Biochemist: The target is a Rieske domain-containing protein from Pseudomonadota.

Target sequence: MAIHDAGKADELAIGERKLLKLNGEKILLFRLESGYHAVQANCTHLMMPLKKGKLLDGKTLQCPIHRAEFDVASGEVIKWANFPPGIQALNIVRKEKCLKTYAVSVEDGQLSVEV

Starting binder: HHQQEQEQEQEQLKIIDKIDDKIEKIFKKISKIQVKLQKLGEKAKKKYGKIGKKIYIAVYIFNDLIEEATQIFMQVYNALQ

Predicted complex (target, then binder):
Amino acid sequence: MAIHDAGKADELAIGERKLLKLNGEKILLFRLESGYHAVQANCTHLMMPLKKGKLLDGKTLQCPIHRAEFDVASGEVIKWANFPPGIQALNIVRKEKCLKTYAVSVEDGQLSVEV
Amino acid sequence: HHQQEQEQEQEQLKIIDKIDDKIEKIFKKISKIQVKLQKLGEKAKKKYGKIGKKIYIAVYIFNDLIEEATQIFMQVYNALQ
Repeated sequence: MAIHDAGKADELAIGERKLLKLNGEKILLFRLESGYHAVQANCTHLMMPLKKGKLLDGKTLQCPIHRAEFDVASGEVIKWANFPPGIQALNIVRKEKCLKTYAVSVEDGQLSVEV
Repeated sequence: HHQQEQEQEQEQLKIIDKIDDKIEKIFKKISKIQVKLQKLGEKAKKKYGKIGKKIYIAVYIFNDLIEEATQIFMQVYNALQ
């Protein structure tokens, strides 16, 4: 586990995100009303990229393909994959899984991520 | 050492990001096809009795196989990064 430079805090407006690769891991760093948060950049359902997912109500990330929803701050599943409609019954072996989260700190306007 | 390794990692990320964009576009198109097939299955189930139910099951199984193939592809793709 190590601390990595993640850029300047003021480069992100509230609601914005950026994609990082730190220690071999793809990470999405978000600035929300609640502060800065980092999650894995691929959906836990089928590993689809989350970078272009919608940010619902300023806090919930929706996978653009299968519409699984995750709380960005905690990584918790809000709504599991439900798109396309009607395929979930055969897909029970793909159990709900939270996003991995990473600690984010701000010092003197600089962001750091613990990986 | 440290600075050059980070710059190389960021260069690779730019390439991966571009490919991820294309993957998203392709799989959005695939999911649209899955929706159309699911609608066909639902209509068949409603309209044609026992044969319609069999068509619905076939469509449902086909759509699930697409999801399984997606998982395998994405596992390989992400493992190579």

Structural biologist: All the structures and binding outcomes here are computer predictions, not measurements.

Biochemist: Take D to Y at position 21, in binder helix 1, with T to V at position 70, in helix 2. D21 forms a salt bridge with target K52, and T70 rests against target L46. Is the pair predicted to improve binding, or is it a liability?

Structural biologist: It's a predicted liability, so we keep the starting sequence. The mutant cannot be placed reliably on the target, which leaves no contacts to explain why.

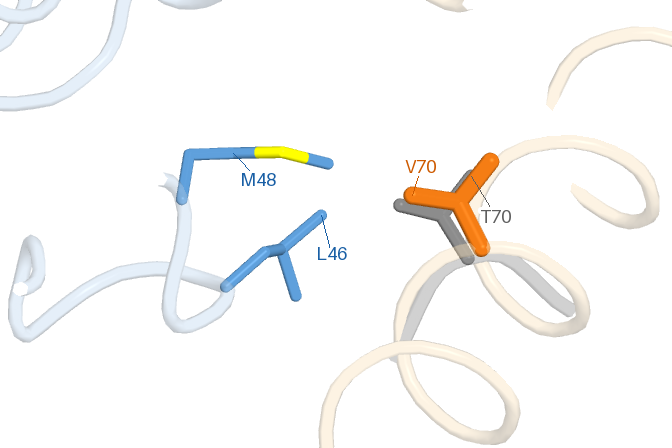
T to V at position 70, with the old side chain gray, the new one orange, and target L46 and M48 blue. Only one of the repeated predictions is pictured each time, with dashes for its possible hydrogen bonds; some don't hold up in repeat predictions, and the text doesn't count them.

Biochemist: E24, in helix 1, lies against target K52 and P64. With E to I at position 24, does the modelled binder become less sticky?

Structural biologist: No, it's predicted to be stickier, and becomes the parent sequence. Isoleucine keeps both contacts and adds target P49. A nonpolar side chain probably suits these proline rings better than a carboxylate.

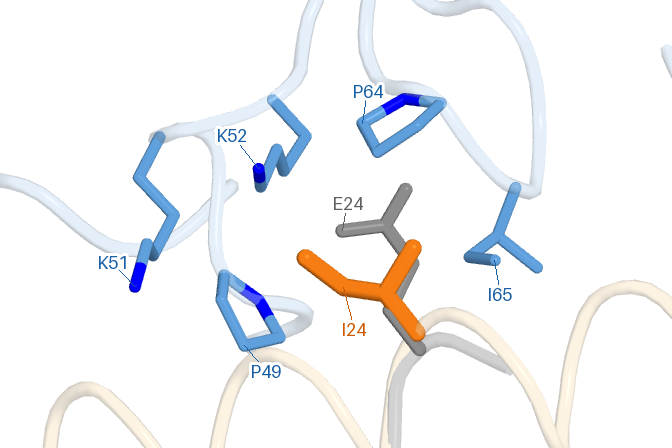
E to I at position 24, with target P49, K52 and P64.

Biochemist: E67, in helix 2, touches target L46 and hydrogen-bonds to H66. How does E to N at position 67 alter the interaction?

Structural biologist: The predicted interaction is enhanced, and N67 joins the parent sequence. It still touches L46 but now hydrogen-bonds to the backbone of target F83. A short, neutral amide seems to suit this loop.

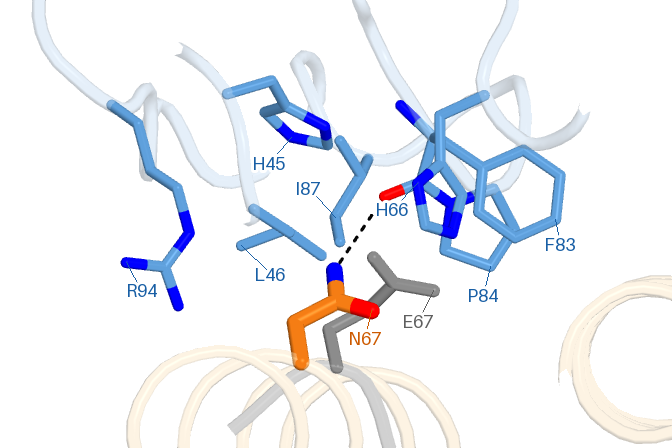
E to N at position 67, with target L46, H66 and F83.

Biochemist: Binder D21 now pairs with target K51 and K52. Would D to E at position 21 bind any differently from the parent sequence?

Structural biologist: Essentially no differently, by prediction, so D21 stays. Glutamate bridges only to K52, suggesting that the second salt bridge adds little.

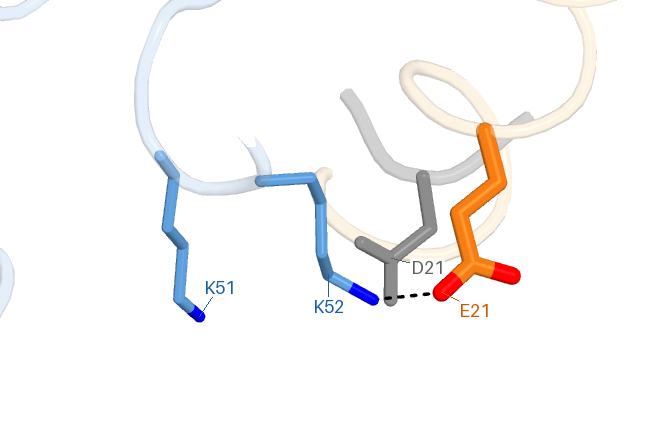
D to E at position 21, with target K51 and K52.

Biochemist: Q12, in helix 1, grazes target K21, while M74, in helix 2, sits against target M47 and M48. Do Q to E at position 12 and M to Q at position 74 help, or are they a liability?

Structural biologist: They're a large predicted liability, and are dropped. E12 gains a salt bridge with K21, and Q74 keeps both neighbours while hydrogen-bonding to the M47 backbone. Putting a polar amide against two methionines may be costly, but neither substitution is tested alone.

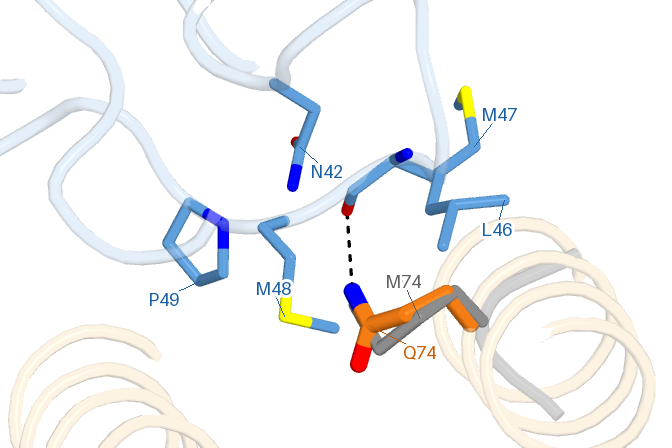
M to Q at position 74, with target M47 and M48.

Biochemist: Binder I24 contacts target P49, K51, K52 and I65, and binder T70 meets L46. With I to L at position 24 and T to H at position 70, is the binder expected to be less sticky?

Structural biologist: Yes, far less sticky in the prediction, so the parent sequence stands. Leucine trades P49 and K51 for target M48 and P64, and histidine touches both L46 and M48. Altered branching or a bulky polar ring could disturb the fit.

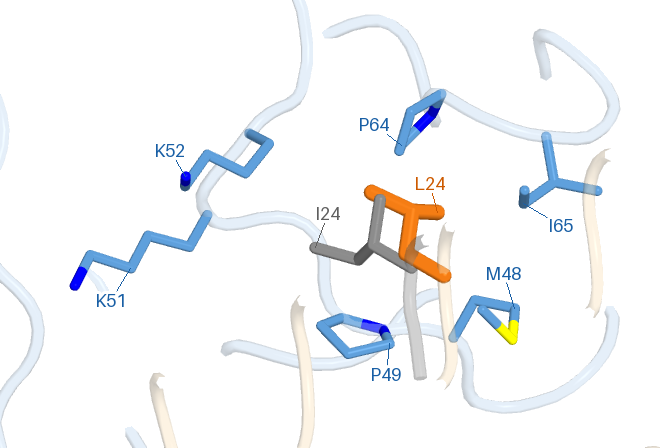
I to L at position 24, with target M48, P49, P64 and I65.

Biochemist: In helix 2, D64 brushes target I92 and R94, and E68 forms a salt bridge with R94. How do D to V at position 64 and E to I at position 68 alter the interaction?

Structural biologist: The computed interaction is enhanced, and both are carried forward. The binder shifts, with V64 against target G86 and A89, and I68 against L90. Covering this nonpolar patch plausibly outweighs the lost salt bridge, though the credit belongs to the pair.

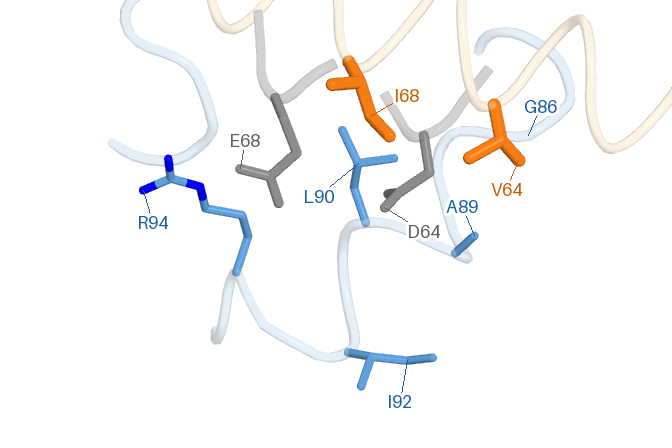
D to V at position 64 and E to I at position 68, with target G86, A89, L90 and R94.

Biochemist: Binder N67 now hydrogen-bonds to the target backbone at P85 and G86 and touches I87 and L90. Would N to D at position 67 bind any differently?

Structural biologist: Yes, more weakly in the prediction, so N67 stays. Aspartate keeps the packing but replaces those bonds with one to the I87 backbone. The shapes are so similar that the likely cause is the added charge or the lost hydrogen-bond donor.

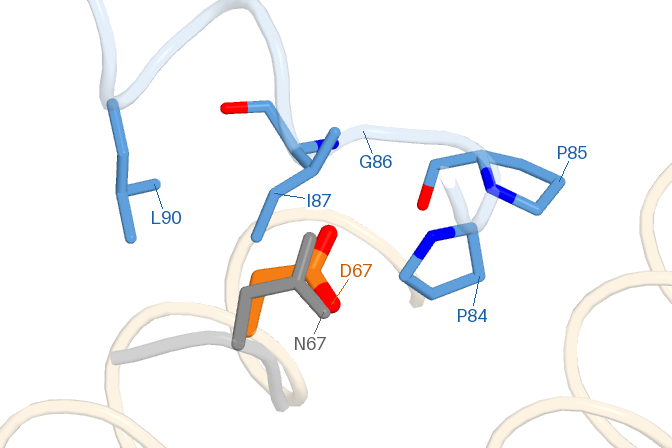
N to D at position 67, with target P85, G86 and I87.

Biochemist: D17, in helix 1, touches target L19 and pairs with K51, while Q75, in helix 2, just reaches target R94. Are D to S at position 17 and Q to E at position 75 an improvement or a liability?

Structural biologist: Neither; they're predicted to be about neutral, and aren't kept. S17 hydrogen-bonds to K51, and E75 forms a salt bridge with R94. The two changes may offset each other, or both may matter little.

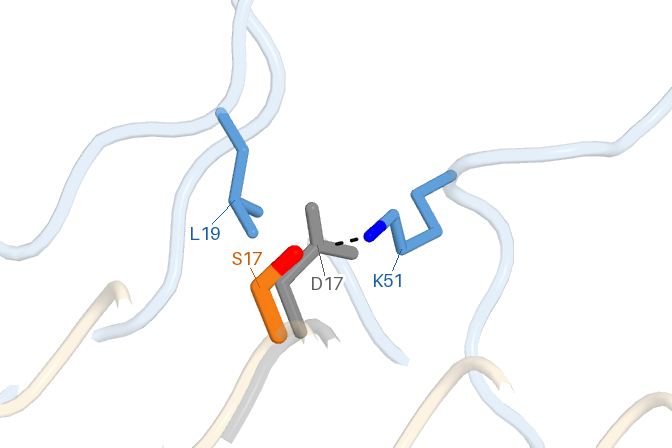
D to S at position 17, with target L19 and K51.

Biochemist: K28, in helix 1, leans on target P64, and Y60, in helix 2, on target G86. With K to L at position 28 and Y to R at position 60, does the modelled binder lose stickiness?

Structural biologist: Yes, it's predicted to be less sticky, so both are set aside. L28 moves onto target I65, while R60 finds no lasting partner. Losing the tyrosine's contact may hurt, though I can't rule out the leucine.

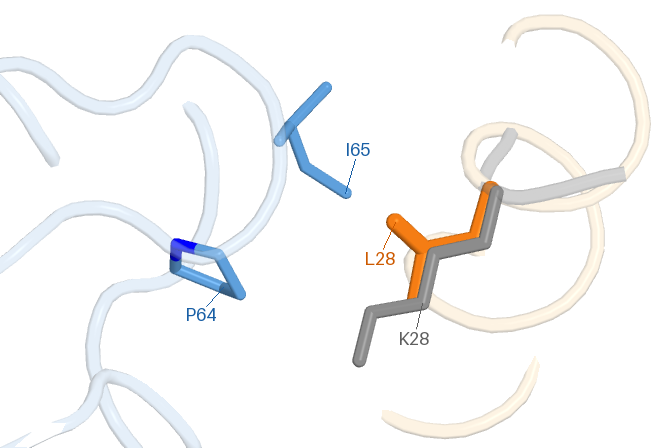
K to L at position 28, with target P64 and I65.

Biochemist: In helix 1, D21 now only skims target K52, and Q34 rests on target P84. What do D to R at position 21 and Q to Y at position 34 do to the interaction?

Structural biologist: The predicted interaction is greatly diminished, and the parent sequence stands. Y34 still meets P84, but R21 brings a positive charge close to K52. Repulsion is a reasonable explanation, although the larger ring could contribute.

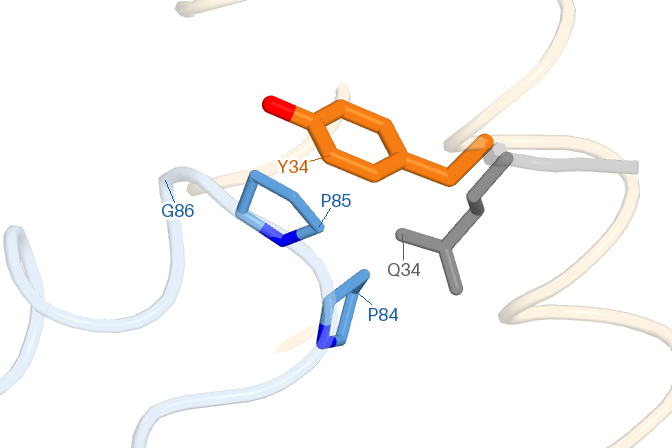
Q to Y at position 34, with target P84, P85 and G86.

Biochemist: Again binder Q34 touches P84, and N67 bonds to the target's P85 and G86 backbone. Would Q to W at position 34 with N to E at position 67 bind any differently?

Structural biologist: Yes, predicted binding is weaker, and neither is kept. W34 spreads over target P84, G86 and I87 and bonds to the P85 backbone, while E67 hydrogen-bonds to target H66 instead of that loop. This fits the earlier preference for asparagine over an acid, though tryptophan's share is unknown.

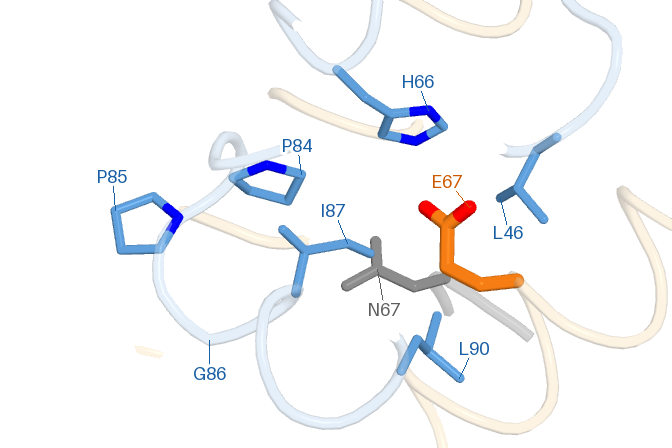
N to E at position 67, with target H66, P85 and G86.

Biochemist: In helix 2, Q71 contacts target L46, and M74 contacts target M47 and M48. Do Q to D at position 71 and M to E at position 74 help or hinder?

Structural biologist: They hinder predicted binding, so we drop them. Those contacts persist, and D71 adds a salt bridge with target R94. That probably fails to repay the cost of stripping water from two carboxylates on a greasy surface.

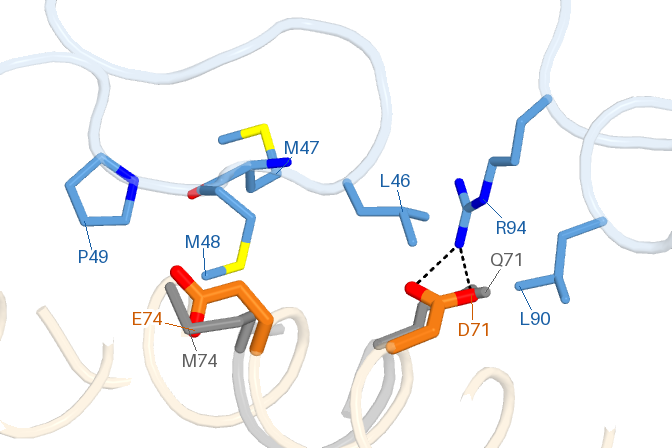
Q to D at position 71 and M to E at position 74, with target L46, M47, M48 and R94.

Biochemist: V35, in helix 1, nestles against target F83 and P85. With V to F at position 35, is the binder expected to become less sticky?

Structural biologist: Yes, less sticky as modelled, so valine stays. Phenylalanine reaches the same partners, while the binder's distant E9 and L13 lose contact with target K21. The extra bulk may nudge the helix out of place.

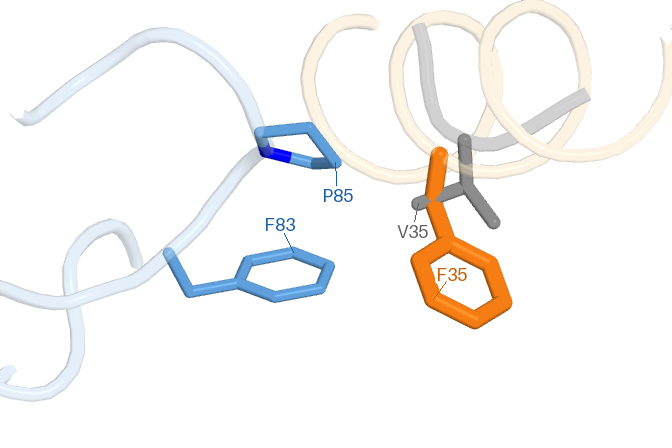
V to F at position 35, with target F83 and P85.

Biochemist: I16, in helix 1, makes only glancing contact with target K21 and K26. How does I to N at position 16 alter the interaction?

Structural biologist: The computed interaction is diminished, and I16 remains. Asparagine makes no consistent contact with the target. So small a change explains little, though asparagine's low helix propensity might matter.

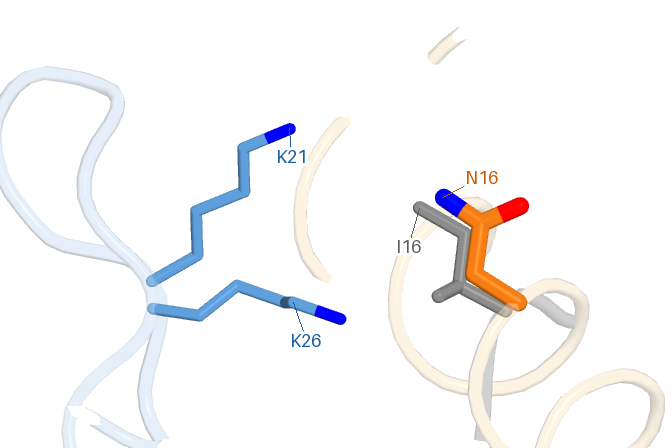
I to N at position 16, with target K21 and K26.

Biochemist: Binder I68 touches target L90, and binder Q71 touches L46. Would I to W at position 68 with Q to M at position 71 bind any differently from the parent sequence?

Structural biologist: Yes, more strongly by prediction, and this mutant becomes the parent sequence. W68 covers target L90 and V93, while M71 spans L46, L90 and R94. Together they appear to bury more nonpolar surface, but their contributions can't be separated.

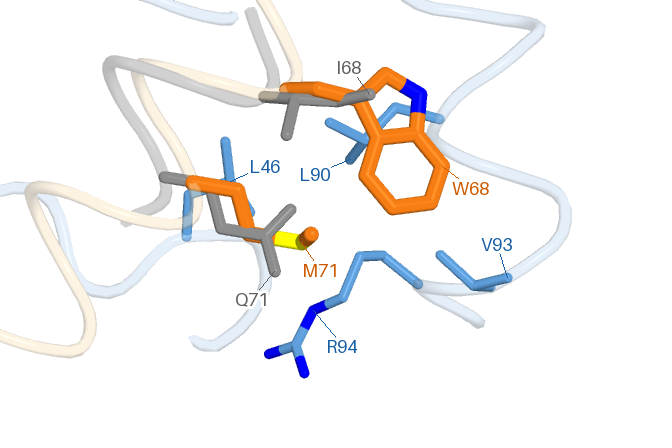
I to W at position 68 and Q to M at position 71, with target L46, L90, V93 and R94.

Biochemist: Binder M74 lies against target M47 and M48, and binder Q75 now touches M47 too. Are M to S at position 74 and Q to S at position 75 a benefit or a liability?

Structural biologist: A predicted liability, so neither is kept. S74 touches target L46 and hydrogen-bonds to its backbone, while S75 has no stable partner. Serines are probably too short to cover the methionines.

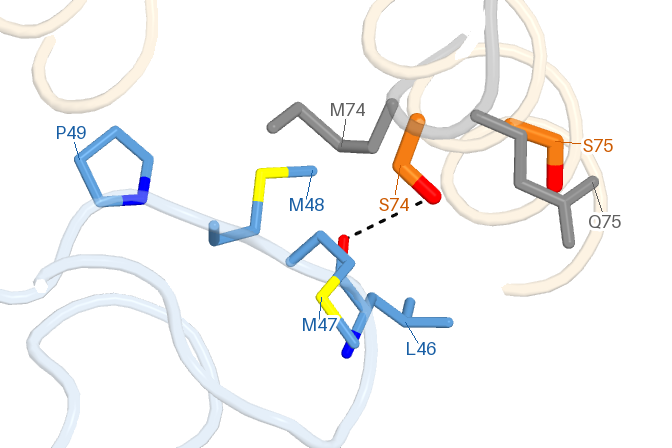
M to S at position 74 and Q to S at position 75, with target L46, M47 and M48.

Biochemist: L13, in helix 1, lies along the target strand at L19, L20 and K21. With L to D at position 13, does the modelled binder become less sticky?

Structural biologist: No, it's predicted to be about equally sticky, and L13 stays. Aspartate contacts only K21, but forms a salt bridge there that may compensate for the lost packing.

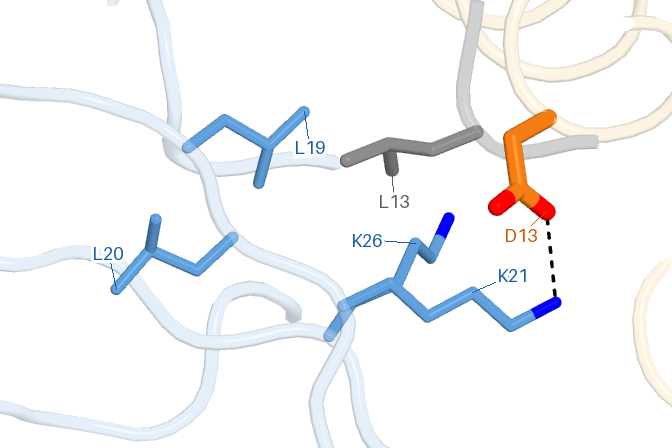
L to D at position 13, with target L19, L20 and K21.

Biochemist: L13 lies on that same strand, and S31, further along helix 1, touches target F83. How do L to R at position 13 and S to F at position 31 alter the interaction?

Structural biologist: The predicted interaction is sharply diminished, and both are dropped. R13 hardly reaches K21, while F31 contacts target I65, H66, F83 and P84. Arginine gives up the packing without aspartate's favorable charge, and phenylalanine may crowd its site, so either could be responsible.

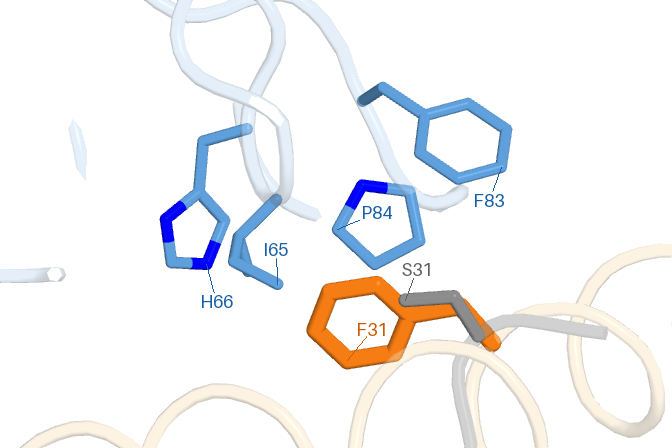
S to F at position 31, with target I65, H66, F83 and P84.

Biochemist: Which design comes out best overall?

Structural biologist: The one carrying I24, V64, N67, W68 and M71. Its predicted binding is far better than the starting binder's, and its interface is modelled with confidence.

Its sequence is: HHQQEQEQEQEQLKIIDKIDDKIIKIFKKISKIQVKLQKLGEKAKKKYGKIGKKIYIAVYIFNVLINWATMIFMQVYNALQ

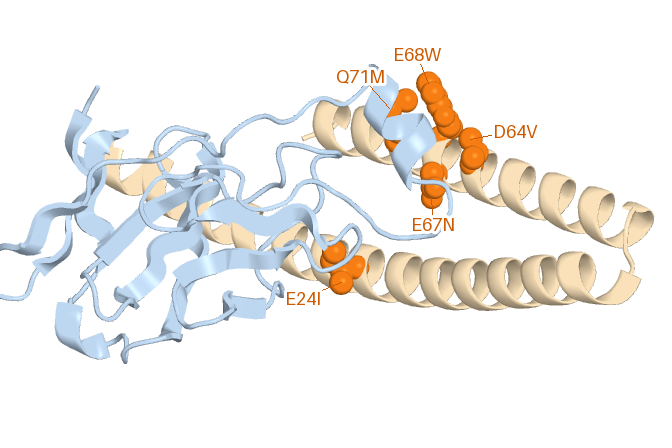
The final complex, with the target pale blue, the binder pale orange, and side chains that differ from the start as orange spheres.

Biochemist: So what does this target want from a binder?

Structural biologist: The predictions favor nonpolar side chains over its nonpolar patches. On helix 1, that means isoleucine at 24 against target P49 and I65, and a compact valine at 35 beside F83 and P85. On helix 2, they favor valine at 64, tryptophan at 68 and methionine at 71 across target A89, L90, V93 and L46, with methionine at 74 on M47 and M48, though that evidence comes from paired substitutions. Position 67 does best with asparagine, whose neutral amide can bond to the target's loop backbone.

Near the target's lysines, the predictions accept either acid at 21 and leucine or aspartate at 13, and prefer isoleucine to asparagine at 16. They argue against acids at 67 and phenylalanine at 35. Less certainly, since these changes come in pairs, they also disfavor arginine at 13 or 21, a large ring at 31, and polar or charged side chains at 74.